Engineer: The binder covers a mostly helical surface of a MafI family immunity protein from Cyanobacteriota, where aspartates and glutamates lie among hydrophobic side chains.

The target sequence is: MSGAKQMFDYKVIESKLHQVINIVKPQLSETQIEFIVSDIHAGEWNLALETLCDILIEEEISIDLKSYELLQEVGNILNMERQTWEMLKVQVTPLYR

The starting design, an 83-residue minibinder, is: VSERYLRWKREELERARALLSRFYPPEVLDRVADGAEDLEEGEEILARNPPELLEGERAEVRRAARRYVRLAHMFRRRARRAR

Structure prediction before any mutation:
């Protein structure tokens, strides 16, 4: 009954990261995409999240609410500092449709 | 972008550089920060200057190197735009 939480389902983390990458992919360069994806492939999920968030912030890329929530979920699963993704909240576009 | 976010990232850059300075000559790290045109070139500069690493050091150094390349590039781009 103990300890199961420390064994993350890595497929869940990777799936969430790839979902966001696929949504924002048209706004990223191939070099940026490869840099993020190579961290995922190396099992460096903390680095992948940091890199993706930093690129989105620096490039001022607007994201939808779902993408923001996916990044937040990954950050929480990985027990990372909130400020890793929270700056992106100001870059979330509202949905009116 | 907030001043708090940039200060936090500057601190991360400095921590990564401090760790890497135990393994790379300062001139190599300066070439990454000042000379690399993109992320790929930054990685190549470090790869051409491989340090001797103990087994327990490999993951930590690799992570610091990845952060350093990315953050150095970010701040260099910001400096160019400010001009």

How do the two meet?

Analyst: The binder's helix 4 runs along that surface, while helix 1 lies by the target's D54 and I57, and helix 3 by its F35. The structures and binding outcomes here all come from a predictive model, and none is measured.

Engineer: The first step changes the binder's W to N at position 8 and R to V at position 66. Is binding up, down, or flat?

Analyst: Down sharply, in the prediction. W8 rests against the target's Q83 and T84. R66 touches the target's F35 and L47, hydrogen bonds to S38 and the F35 backbone, and forms a salt bridge with D39. The variant cannot be placed reliably, so its contacts are unknown, and the two substitutions' effects cannot be separated.

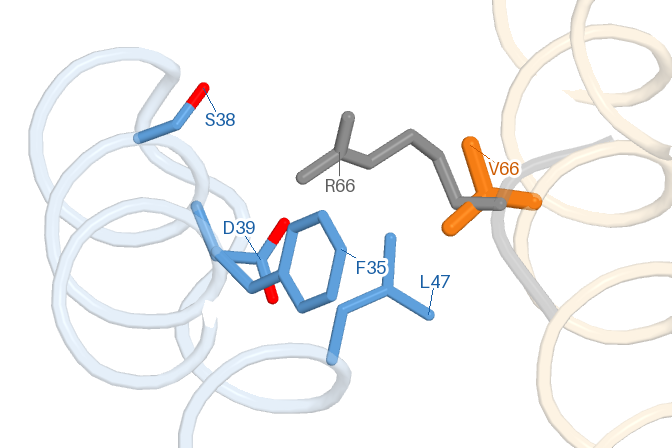
R to V at position 66 beside the target's F35, S38, D39 and L47, with the old side chain gray, the new one orange and target residues blue. Each close-up shows one of several predicted models, with close polar atoms joined by dashes; some don't hold up in repeat predictions, and the text doesn't count them.

Engineer: Back on the starting design, does M to K at position 74 strengthen or weaken the complex?

Analyst: It is predicted to weaken it greatly. M74, on helix 4, lies against the target's E58. Lysine keeps that contact and adds a salt bridge, while the binder's R70 loses its packing against the target's E50. These contacts do not explain so large a drop.

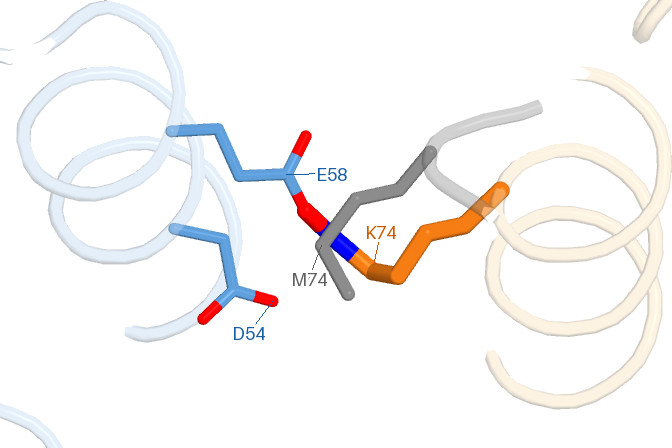
M to K at position 74, with the target's D54 and E58.

Engineer: How would you describe the impact of E to Y at position 43 with R to G at position 67?

Analyst: Strongly negative, the prediction suggests. Tyrosine only grazes the target's F35, which E43 contacts from helix 3. Glycine gives up R67's contact with the target's L47 and its salt bridge to E50, and may also destabilize helix 4. The binder's R66 settles against the target's D39 but loses its hydrogen bond to S38. Either substitution could be responsible.

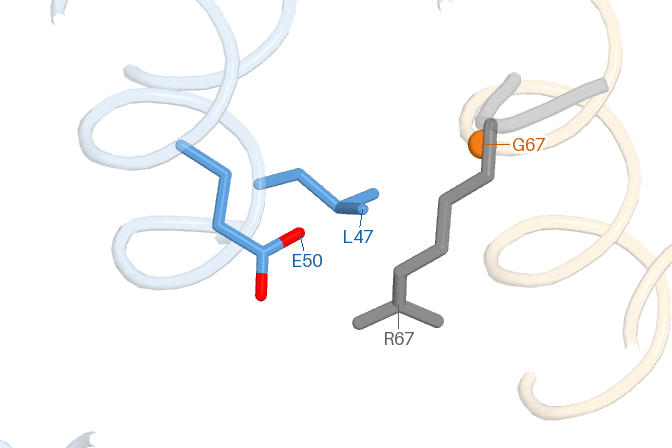
R to G at position 67, with the target's L47 and E50.

Engineer: Up, down, or flat after R to I at position 63 and R to A at position 67?

Analyst: Down, as modelled. Isoleucine still touches the target's E44 but loses R63's salt bridge to it and its contact with L47. Alanine hardly reaches L47 and cannot pair with the target's E50. Removing positive charge from helix 4 plausibly suits this acidic patch poorly.

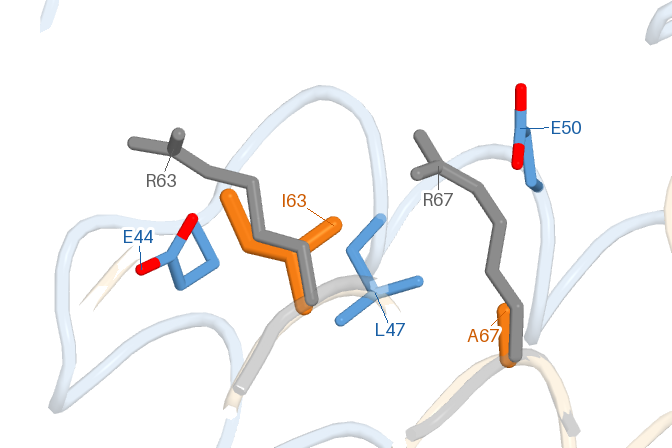
R to I at position 63 and R to A at position 67, with the target's E44, L47 and E50.

Engineer: Does R to M at position 66, alone, strengthen or weaken the complex?

Analyst: It weakens the predicted complex severely. Methionine retains only the contact with the target's L47, giving up F35, S38 and D39. The binder's R70 also trades its salt bridges with the target's E50 and D54 for one with D39. I infer that this site needs arginine's charged, hydrogen-bonding tip as well as its long stem.

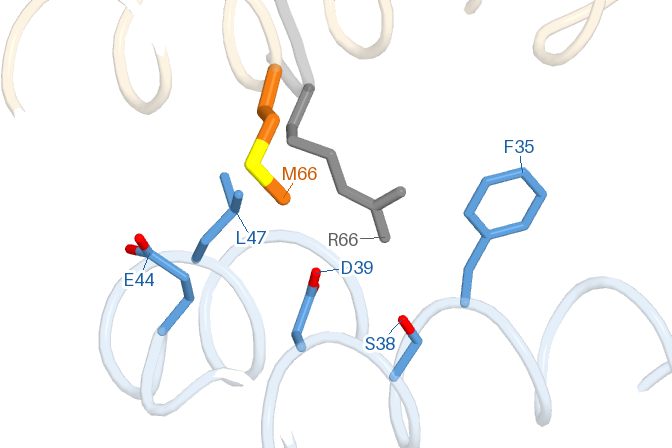
R to M at position 66, with the target's F35, S38, D39, E44 and L47.

Engineer: What is the impact of K to I at position 9?

Analyst: Very negative, going by the prediction. K9, on helix 1, lies against the target's D54 and forms a salt bridge with it. Isoleucine cannot supply that charge, which may help anchor the helix, but the variant has no dependable bound arrangement to inspect.

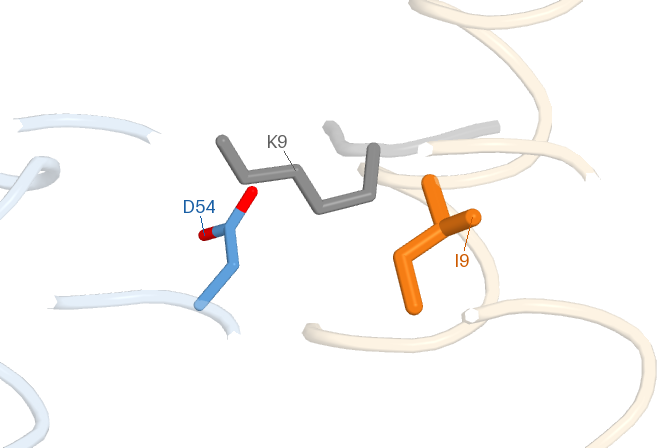
K to I at position 9 near the target's D54, with the variant laid onto the earlier design's pose.

Engineer: Is binding up, down, or flat after R to E at position 77?

Analyst: Flat, by prediction. R77's salt bridge with the target's E59 disappears, and glutamate finds no lasting partner. That pair, toward the end of helix 4, seems dispensable, perhaps because water screens it.

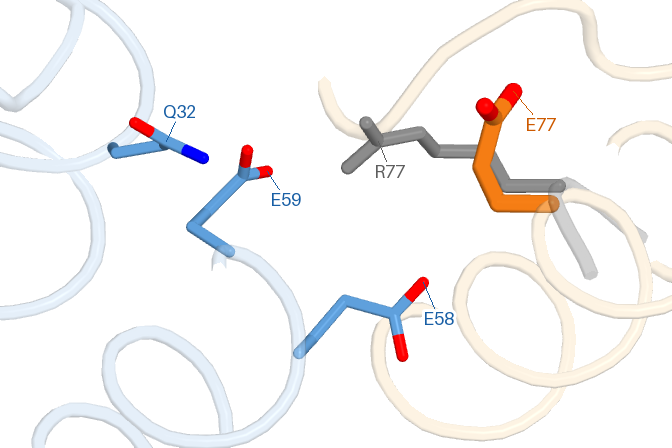
R to E at position 77, with the target's Q32, E58 and E59.

Engineer: Do R to L at position 66 and M to R at position 74 strengthen or weaken the complex?

Analyst: They are expected to weaken it greatly. Of R66's target partners, leucine keeps only L47. R74 touches the target's D54 and E58 and pairs with the latter, while the binder's R70 leaves the target's E50 for D39. The result echoes the single substitutions at both positions, so both may contribute.

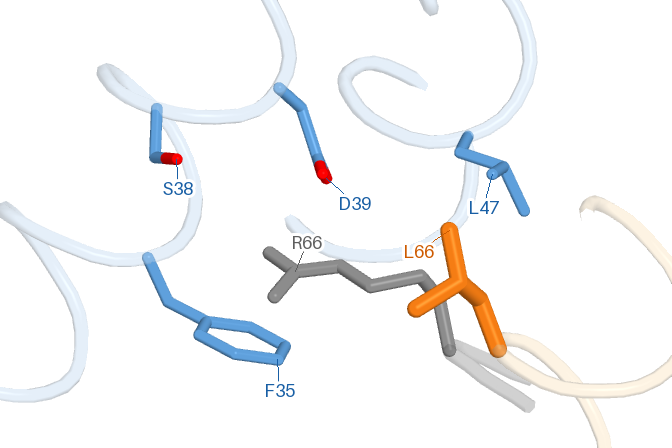
R to L at position 66, with the target's F35, S38, D39 and L47.

Engineer: How would you describe the impact of L to I at position 39?

Analyst: Negligible, most likely, for predicted binding. Both side chains reach from helix 3 to the target's F35, as fits their similar size and hydrophobicity. The binder's R70 shifts its packing from the target's E50 to F35.

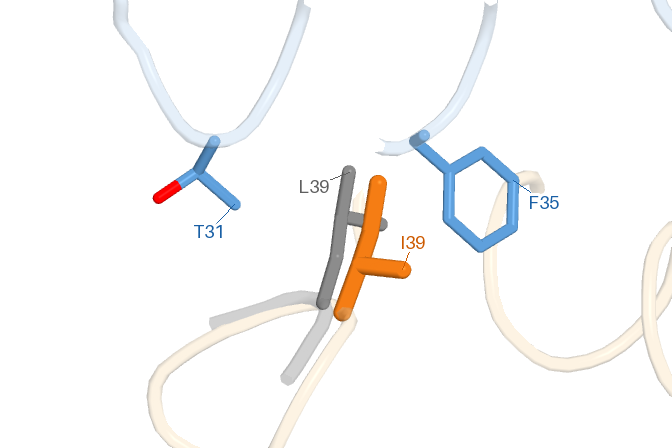
L to I at position 39, with the target's T31 and F35.

Engineer: Up, down, or flat with V to F at position 1 and L to S at position 39?

Analyst: Down, in the model. The binder's first residue moves from the target's I57 to M87 and V90. Serine still touches the target's F35, but the binder's R66 loses both its packing and its backbone hydrogen bond there, and R70 shifts toward the target's F35 and D39. Disturbing R66 may be the cost, though I cannot assign it to either substitution.

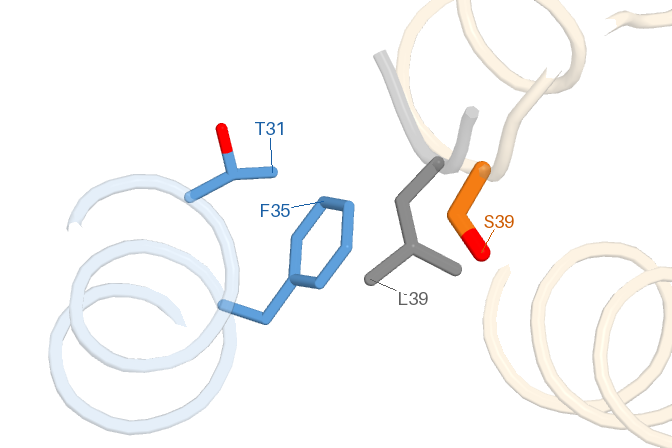
L to S at position 39, with the target's T31 and F35.

Engineer: Does L to Q at position 39 strengthen or weaken the complex?

Analyst: Neither, as computed. Glutamine keeps the contact with the target's F35, so this position apparently need not be hydrophobic. The binder's R66 loses its hydrogen bond to the target's S38, and R70 its packing against E50, at no evident cost. The starting sequence remains the best design so far.

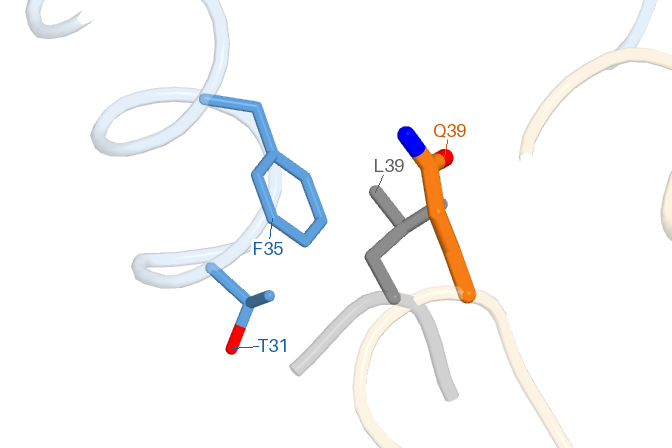
L to Q at position 39, with the target's T31 and F35.

Engineer: What impact does E to R at position 40 have?

Analyst: Positive, the prediction says. E40, on helix 3, has no stable target contact, whereas arginine forms a salt bridge with the target's E34. The gain could come from that pairing or from removing a negative charge near an acidic surface. Elsewhere, the binder's R70 gains contact with the target's F35, and R66 loses its bond to S38. This becomes the best design so far.

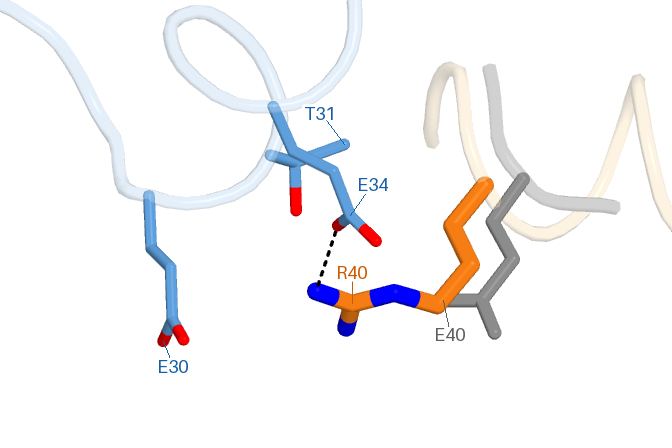
E to R at position 40, with the target's E30, T31 and E34.

Engineer: With R40 carried forward, is binding up, down, or flat after R to H at position 67?

Analyst: Predicted binding is down. Histidine stays against the target's L47 but loses the salt bridge to E50, and the binder's R62 switches from the target's D39 to E44. Histidine is shorter and mostly neutral, which suggests that reach and charge matter here, consistent with the glycine and alanine variants.

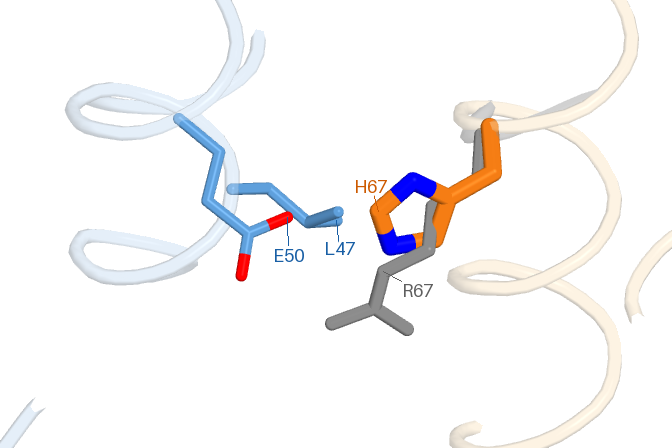
R to H at position 67, with the target's L47 and E50.

Engineer: Do R to L at position 40 and E to M at position 43 strengthen or weaken the complex?

Analyst: They strengthen it, as modelled. Leucine exchanges the salt bridge for close contact with the target's T31 and E34. Methionine lies against the target's F35 as glutamate does, and is plausibly a better partner for an aromatic ring. The binder's R66 gains packing against the target's D39, while R70 leaves F35. Neither substitution can take sole credit, and both enter the best design so far.

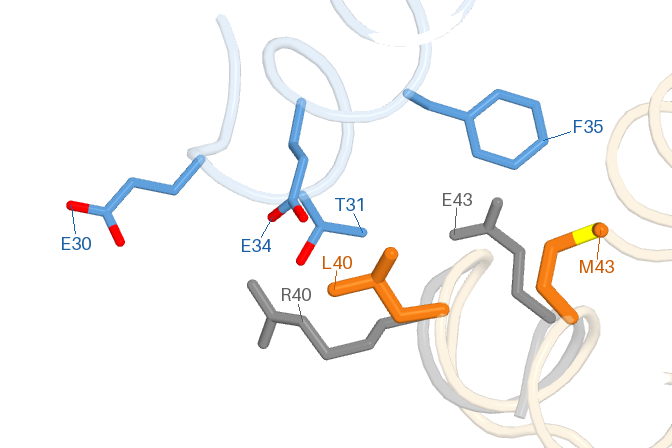
R to L at position 40 and E to M at position 43, with the target's E30, T31, E34 and F35.

Engineer: How would you describe the impact of R to F at position 70?

Analyst: Positive, most likely, on the computed evidence. R70 touches the target's E50 and T51 and forms salt bridges with E50 and D54. Phenylalanine gives up those bridges and nestles among the target's F35, T51, D54 and I55, probably covering a hydrophobic patch better. The binder's V1 also gains contacts with the target's E58 and E60, R62 replaces R63 against the target's E44, and W8 loses the target's T84. F70 is carried forward.

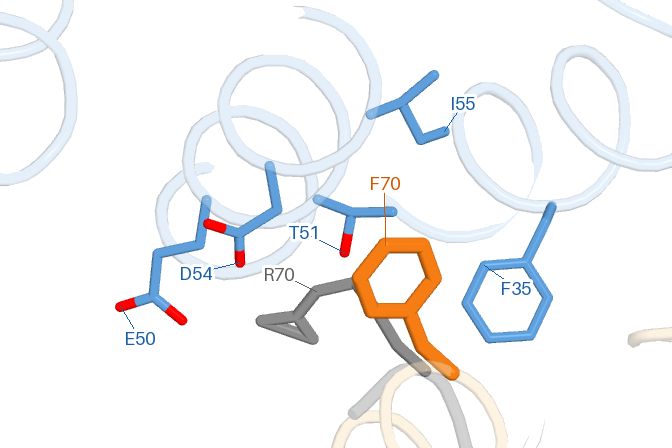
R to F at position 70, with the target's F35, E50, T51, D54 and I55.

Engineer: Up, down, or flat after E to A at the binder's position 60?

Analyst: Flat, in the prediction. Neither side chain at this helix 4 position stays in contact with the target, so the interface has little to gain or lose. The glutamate stays.

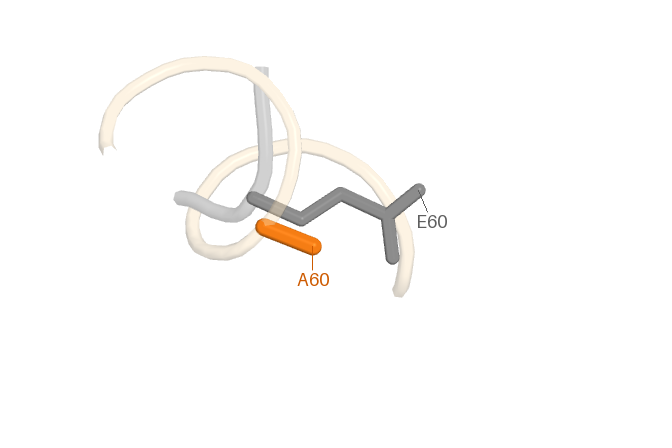
E to A at position 60, with no target residue close enough to be drawn.

Engineer: Does D to Q at position 38 strengthen or weaken the complex?

Analyst: It is predicted to do neither. D38, in a binder loop, touches the target's T31, and glutamine does not. The binder's L39 moves from the target's Q32 to T31, possibly compensating, while R62 loses its packing against the target's E44. The substitution is not kept.

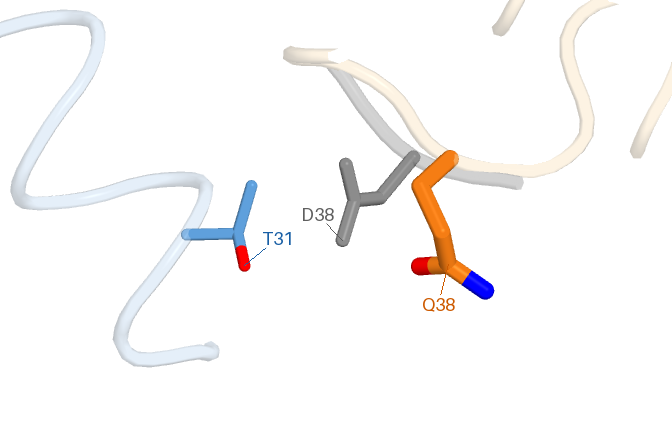
D to Q at position 38, with the target's T31.

Engineer: Which design comes out best across these steps?

Analyst: The one with E to L at position 40, E to M at position 43 and R to F at position 70, which is predicted to bind far better than the start, with a confidently modelled interface.

Its sequence is: VSERYLRWKREELERARALLSRFYPPEVLDRVADGAEDLLEGMEILARNPPELLEGERAEVRRAARRYVFLAHMFRRRARRAR

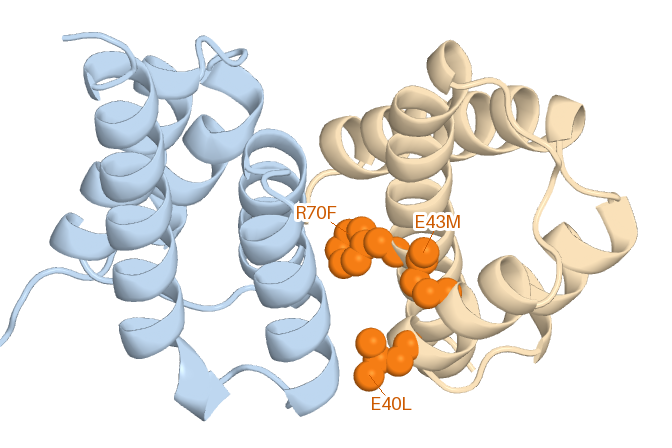
The final complex, with the target pale blue, the binder pale orange and side chains that differ from the start as orange spheres.

Engineer: What does this target want from a binder?

Analyst: The predictions favor positive charges around a hydrophobic center. On the binder, that means lysine at 9 for the target's D54, arginine at 66 for its D39 and F35 backbone, and arginine at 67 for its E50. They favor phenylalanine at 70 against the target's F35 and I55 and, taken together, leucine at 40 and methionine at 43 over its T31, E34 and F35.

Binder position 39 accepts leucine, isoleucine or glutamine, and the substitutions at 38, 60 and 77 matter little. The predictions disfavor uncharged replacements at 9, 66 and 67, and lysine in place of M74. Acidic as this surface is, an added salt bridge can accompany weaker predicted binding, and a well-fitted hydrophobic side chain can outperform a charged one.